# Fitting a minibinder to a CBS domain-containing protein

The target, a CBS domain-containing protein from Bacteroidota, presents a site of mixed chemistry. Aromatic and aliphatic side chains lie beside charged groups and exposed loop backbone. A binder has to cover the greasy surface while supplying a partner for any polar group it takes away from water.

Target sequence: MTDKTTTVAQIMSTPVITVGPNDTMSDVQDIFRKNNIHHIPVVDDGKVVGIISKSDYYRLLHGFTLFKTQKSEQYNDAIMRSLLAGEAMTRQVATLAPGDSLEMAVGFFRENLFHALPVVDKGRLIGIVTTFDLLTHAYSTPFMMEEQ

Starting design, a minibinder of 93 residues: SPGRRRVRVYLRVRDEEAYRFLKRFLKDMRRRFGVRAEFDDETGSMTPSMSLGLARDILSFAASHFAGEDLDVDDPRIEELIREFFEIEIEPE

A model of the two together, with the target as the first chain:
């Protein structure tokens, strides 16, 4: 079932939980712990400069499991407090425009492993589209839950 | 905050195990630093760009661990240990 008339703006999630490039990965960790979301755009002056996925965050946690020493956890925690979102983020971010079709969004998700795309209008972040949003629309009933 | 200030670190790591650890660690960081880290395996030199706080934390662990000291992260001896264990110079970016 292909809906060529529904736009990204009509199904995108808003508002979007974001961080700035000078926020820490400890701040990012707190957001993931408190919210059921899988992607956090990094925004500088309203503009998307990167994105951090929950899987990227878990990979950082695993990669920060240094040698198994009595002190390694202290250093891992310190590194999370010192590592900036701007340092850890994915900089090459595919984005959608609000007028883009859902078919276009599906095409992006089918061609890569990303599960969320920021929606940008006139250079500014206005929303986010997730694979959950697309599934909800494609098979919708009035009772399906939203997710960012 | 001084720890969030970006720096260029000129580092020579004489201990081969520590060099391999630091090189692997910096390369494994996804989008780590956004700039570049250059490595010279022959001399044990590397020039990462990162926040000052991150640089200090990574080098503190490496110096403490590979020097066999196993210091707490806030141990006051760490600064001197870093300078003894590495040849290091830090410049503002």
């Amino acid at each position: 079932m292909t809906d060529k008339t529904t736009t990204v703006a009509q199904i995108m999630s808003t508002p979007v939980i974001t961080v700035g490039p000078n926020d820490t990965m400890s701040d990012v960790q707190d957001i993931f712990r408190k919210n059921n979301i899988h992607h956090i755009p990094v925004v500088d002056d309203g503009k998307v400069v990167g994105i951090i996925s929950k899987s990227d965050y878990y990979r950082l946690l695993h990669g920060f499991t240094l040698f198994k020493t009595q002190k390694s956890e202290q250093y891992n925690d310190a590194i999370m407090r010192s590592l900036l979102a701007g340092e850890a983020m994915t900089r090459q971010v595919a984005t959608l425009a609000p007028g883009d079709s859902l078919e276009m969004a599906v095409g992006f998700f089918r061609e890569n492993l990303f599960h969320a795309l920021p929606v940008v209008d006139k250079g500014r972040l206005i929303g986010i589209v997730t694979t959950f949003d697309l599934l909800t629309h494609a098979y919708s009933t009035p009772f399906m839950m939203e997710e960012q | 905050s001084p720890g969030r200030r970006r720096v260029r670190v000129y580092l020579r790591v004489r201990d081969e195990e520590a060099y391999r650890f630091l090189k692997r660690f910096l390369k494994d960081m996804r989008r780590r630093f956004g700039v570049r880290a250059e490595f010279d395996d022959e001399t044990g030199s590397m020039t990462p760009s990162m926040s000052l706080g991150l640089a200090r934390d990574i080098l503190s662990f490496a110096a403490s661990h590979f020097a066999g000291e196993d210091l707490d992260v806030d141990d006051p001896r760490i600064e001197e240990l870093i300078r003894e264990f590495f040849e290091i110079e830090i410049e503002p970016e």

The binder's first two helices initially face target F64, L66, F67, Y75, I79 and L83. Binder S51, on the third strand, hydrogen-bonds to target S82 and E87, and a later loop runs along target K71, Q74 and Y75.

All structures and binding outcomes described here are computed predictions, not measurements. Each candidate is made from the working design, the best so far, and compared with it. Every change is in the binder.

## M29F

With M29F, the candidate is predicted to bind worse. The methionine, on the first helix, rests against target F64 and L83, whereas the phenylalanine variant cannot be placed reliably on the target. A rigid ring may fit these surroundings less easily than a flexible chain. The working design keeps M29.

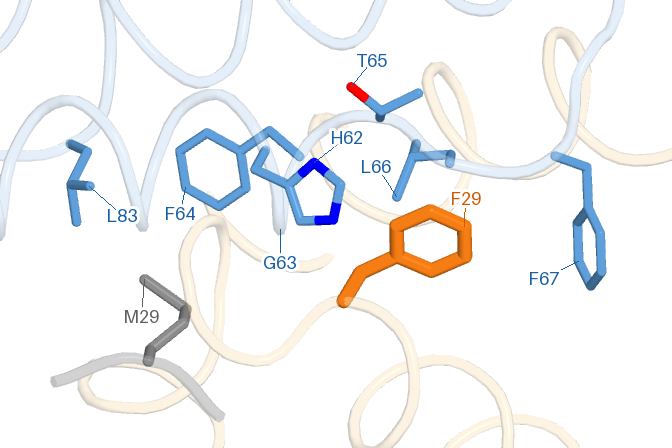
M29F, laid onto the earlier design's pose near target F64, L66, F67 and L83, with the old side chain gray, the new one orange and target residues blue. Each close-up shows one of several predicted models, with close polar atoms joined by dashes; a bond that most other predictions lack is treated as absent in the text.

## G34N and R56Y

G34N and R56Y together are expected to give a stronger binder. G34, in the loop after the first helix, has no lasting contact with the target. Asparagine there hydrogen-bonds to the backbone of target G86, E87 and M89 and to target R91, and its own backbone pairs with that of E87. An amide both donates and accepts hydrogen bonds, which suits an exposed loop.

Nearby, binder R32 and F33 now touch target F64, and V35 meets target E87. Position 56, on the second helix, makes no steady contact as either residue. The contacts point to N34, although neither change is tested alone. Both enter the working design.

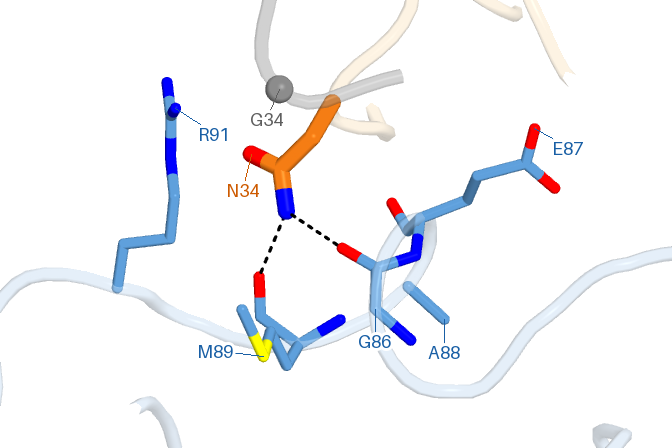
G34N beside target G86, E87, A88, M89 and R91.

## R32I and F61L

The candidate carrying R32I and F61L is predicted to bind far worse. In the working design, R32 on the first helix lies against target F64, and F61 on the second meets target F67 and Y75. Both replacements are shorter, and position 61 loses its ring. With no dependable model of the new complex, the loss cannot be assigned to either, and both are dropped.

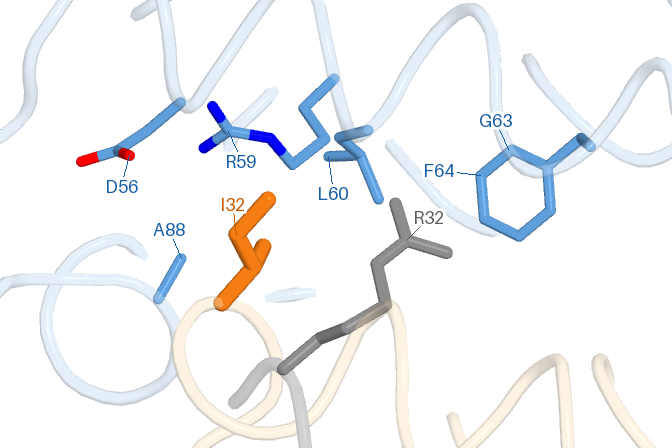
R32I near target R59, L60 and F64.

## N34T and F61I

A much weaker binder is expected from N34T with F61I. Threonine may be too short to reproduce the asparagine's hydrogen bonds along the target loop, and isoleucine offers target F67 and Y75 no aromatic face. Either could matter, but the candidate's position on the target is too uncertain to tell. N34 and F61 stay.

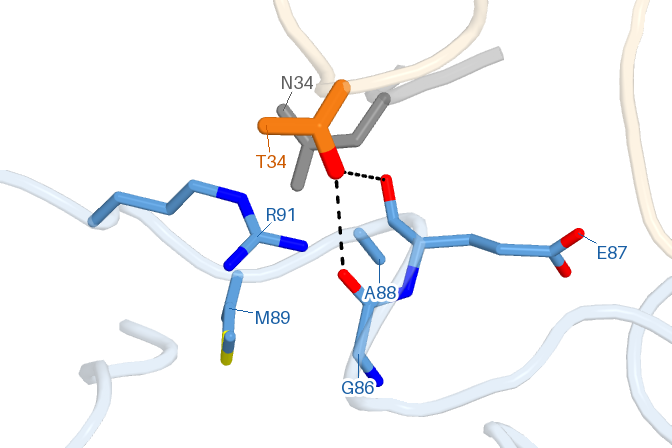
N34T alongside target G86, E87, M89 and R91.

## D28I

D28I alone is predicted to make binding far worse. The aspartate, on the first helix, only grazes target F64 and L66. Isoleucine might seem a natural match for those nonpolar neighbors, yet no reliable complex emerges. The contacts do not explain so large a loss, and the aspartate is retained.

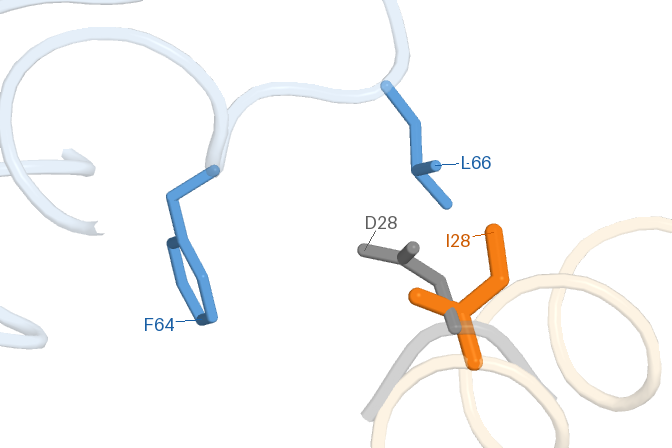
D28I near target F64 and L66.

## M50L and L54K

Combining M50L with L54K gives what is expected to be a much weaker binder. M50, on the third strand, just brushes target E87, while L54, on the second helix, sits against target L83. Putting a charged lysine into that hydrophobic contact is plausibly costly, but the changes come together and leave the binding mode unresolved. Neither is kept.

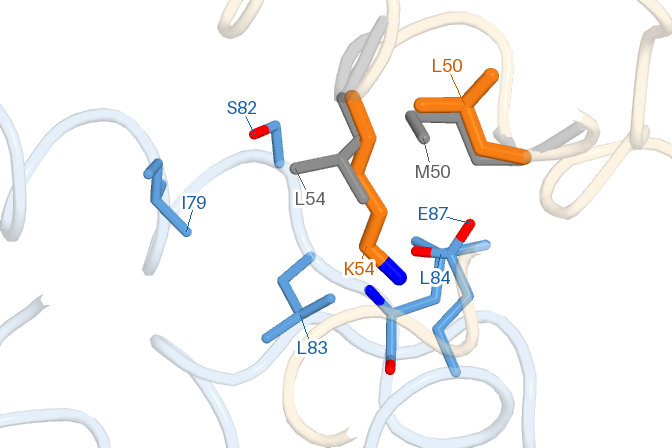
L54K and M50L, laid onto the earlier design's pose near target I79, L83 and E87.

## V35K

With V35K, the design is predicted to bind far worse. The loop valine leans on target E87. Lysine could in principle pair with that glutamate, but the prediction finds no convincing arrangement of the two proteins. A long, charged side chain may disturb the loop that positions N34. The working design keeps V35.

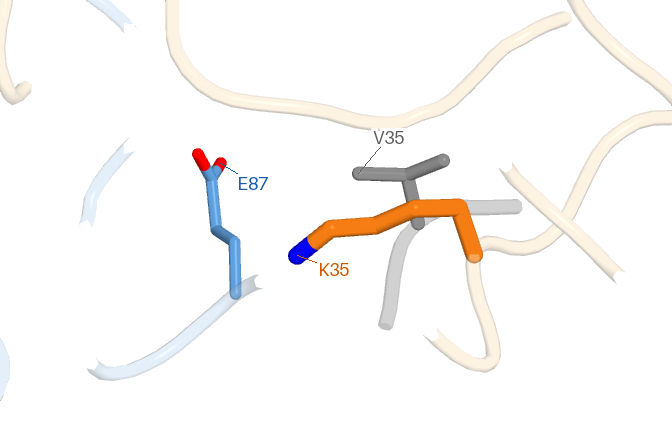
V35K next to target E87.

## M29K and V73D

M29K with V73D is expected to yield a far weaker binder. M29 contacts target F64, and V73, in the later loop, lightly touches target A78. Each change puts a charge beside a nonpolar group, which may mean shedding water without gaining a partner. The candidate has no trustworthy pose to separate their effects, and it is set aside.

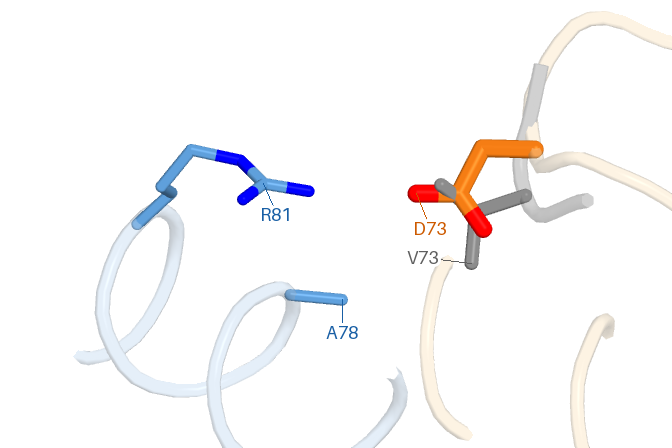
V73D, laid onto the earlier design's pose near target A78 and R81.

## R32Y and F61L

The pair R32Y and F61L is predicted to bind worse. Where the arginine touches target F64, tyrosine lies against target R59 and L60. L61 still reaches target F67 and Y75, so a ring is not required to make those contacts.

Binder D57 gains target I79, and H65 gains target F67 and K68, but V35 leaves target E87 and S51 loses a hydrogen bond to it. The added packing apparently fails to make up for a looser hold on that glutamate. The working design is unchanged.

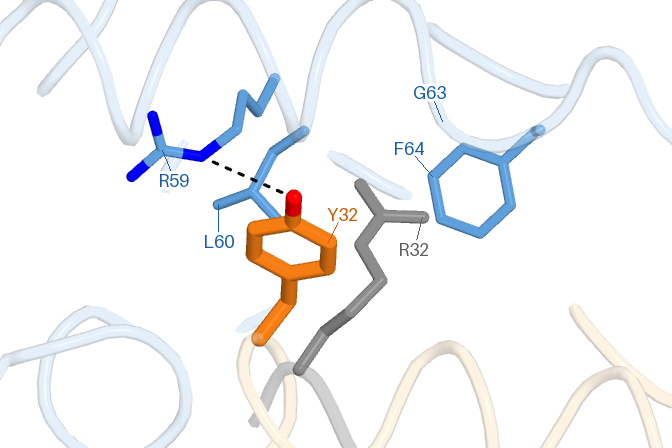
R32Y with target R59, L60 and F64.

## G53S and V73E

A weaker binder is expected when G53S accompanies V73E. Locally, both add something. Serine on the second helix settles against target S82, which glycine only skims, and E73 trades a glancing contact with target A78 for a salt bridge to target R81. Binder F61 also gains target A78 and I79.

However, R32 leaves target F64, N34 loses its hydrogen bond to target R91, and S51 loses one to target E87. These losses may outweigh a surface salt bridge, which must compete with water. Neither change is carried forward.

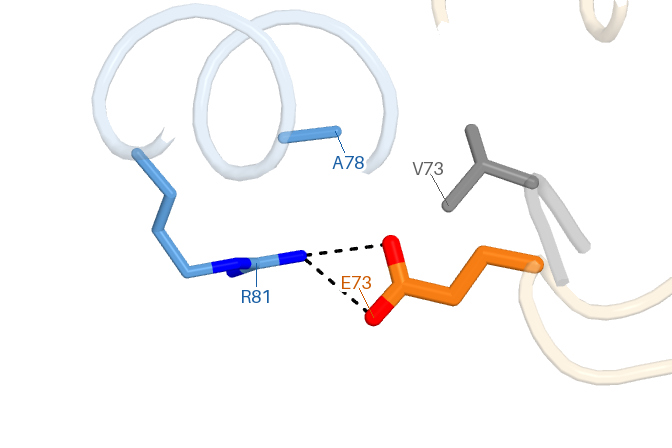
V73E with target A78 and R81.

## F25V

F25V is predicted to bind far better. The phenylalanine, on the first helix, contacts target F64 and F67, while the valine has no persistent target contact in this model. No new interaction explains the gain. One possibility is that the ring crowds the interface, and a smaller side chain lets the rest seat more comfortably. V25 joins the working design.

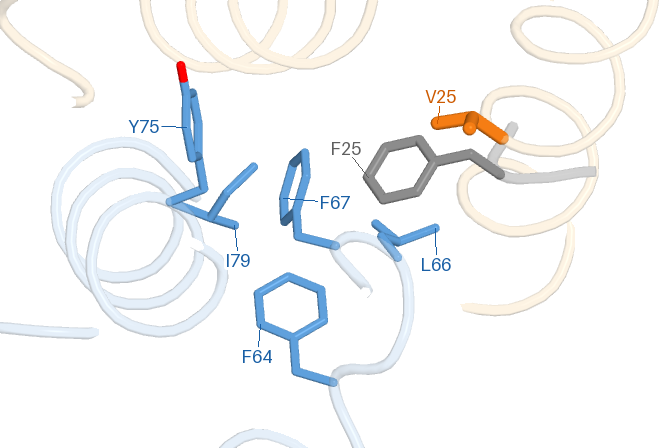
F25V near target F64, L66, F67, Y75 and I79.

## M29F with valine at position 25

Made in this background, M29F is expected to produce a stronger binder. The methionine now has no steady hold on the target, whereas phenylalanine reaches target F64 and F67, the rings that F25 previously touched. Binder D72 also comes to rest against target Q74.

The same change was unfavorable in the starting design. Positions 25 and 29 lie one helical turn apart, so there may be room for only one ring between them. That remains an inference, since positions 34 and 56 have also changed. F29 is adopted.

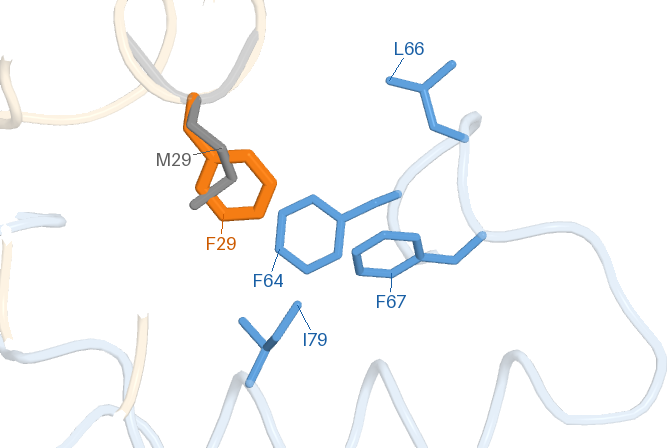
M29F with target F64, L66, F67 and I79.

## S51P

The S51P candidate is predicted to bind much worse. Serine hydrogen-bonds to the backbone of target S82, touches target L84, and engages target E87 through both side chain and backbone. Proline has neither a hydroxyl nor a backbone NH, and it fits poorly within most strands. Those features probably explain why no well-defined complex is found. S51 remains.

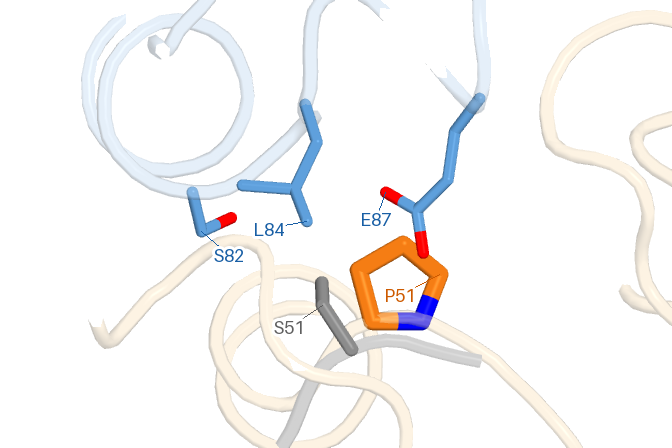
S51P, laid onto the earlier design's pose beside target S82, L84 and E87.

## V25L

V25L is expected to make a weaker binder. With F29 present, V25 touches target L66, but the larger leucine holds no consistent target contact. Valine has now fared better than both leucine and phenylalanine, which suggests that space here is limited. The working design keeps it.

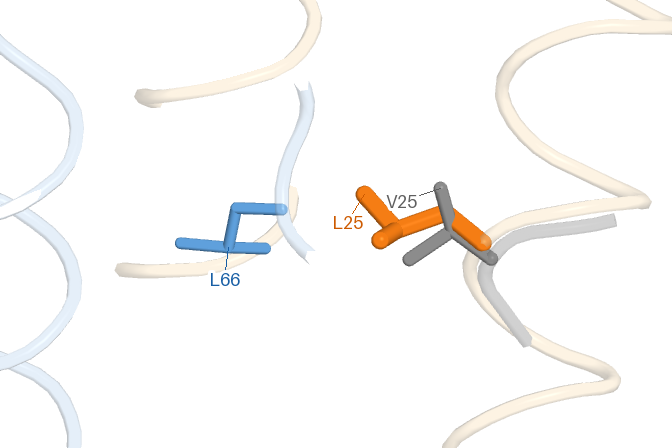
V25L beside target L66.

## R32M and H65E

Together, R32M and H65E are predicted to bind far worse. R32 by now only skims target R59, L60 and F64, and methionine lies more firmly against R59. H65, on the second helix, has no stable contact, and glutamate merely brushes target T69 and Q70.

Larger shifts appear elsewhere. Binder R24 gains target F67, F61 gains target F64, and D70 forms a salt bridge with target K71. Meanwhile N34 loses its hydrogen bond to target R91, L71 loses its backbone bond to target Y75, and D72 no longer rests on target Q74. The binder seems to shift at the expense of its polar anchors, though which change is responsible is unknown. Both are discarded.

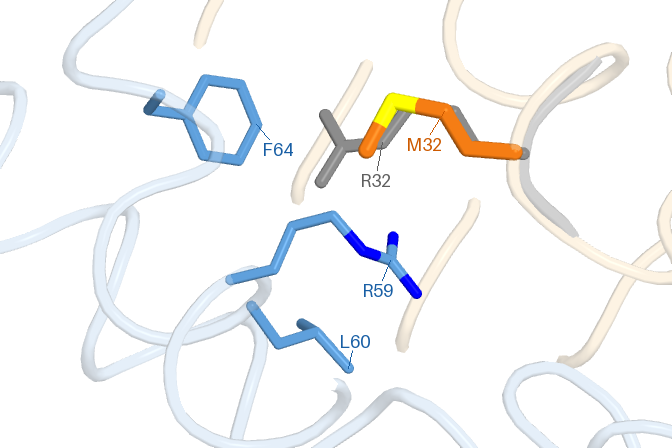
R32M with target R59, L60 and F64.

## The resulting design

The best design carries F25V, M29F, G34N and R56Y. It is predicted to bind far better than the starting design, with a confidently modelled interface.

Final sequence: SPGRRRVRVYLRVRDEEAYRFLKRVLKDFRRRFNVRAEFDDETGSMTPSMSLGLAYDILSFAASHFAGEDLDVDDPRIEELIREFFEIEIEPE

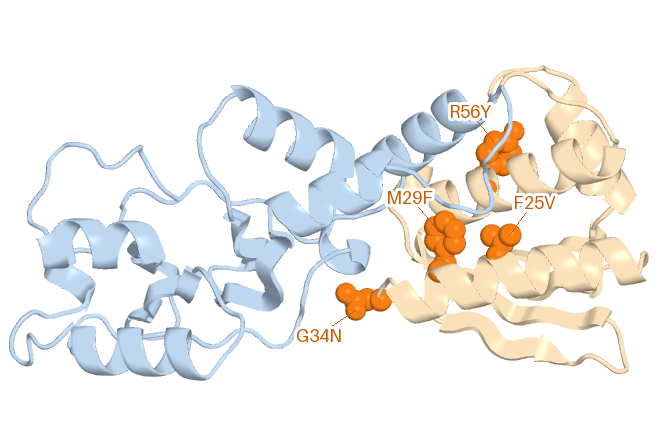
The final complex, with the target pale blue, the binder pale orange and the side chains that differ from the start as orange spheres.

## What this target wants from a binder

On the hydrophobic surface, the predictions favor a small valine at binder position 25 beside a phenylalanine at 29, together covering target F64, L66 and F67. Binder F33, L54 and F61 extend the nonpolar cover over target L60, Y75, I79 and L83.

Along target S82 to R91, the predictions favor precise hydrogen bonding, with an amide at binder position 34, a serine at 51 and a compact valine at 35. Binder R4 and R6, never varied here, add salt bridges to target D23, D27 and E87, while the loop from D70 to V73 holds target K71, Q74 and Y75.

The predictions disfavor bulk at position 25, isoleucine at 28, lysine at 35 and proline at 51. Charges at 29, 54 and 73 and replacements of R32 or F61 also fare poorly, but only paired changes test them. Above all, the predictions favor preserving the hydrogen bonds to target E87 and R91, since candidates that give them up for contacts elsewhere are expected to be weaker binders.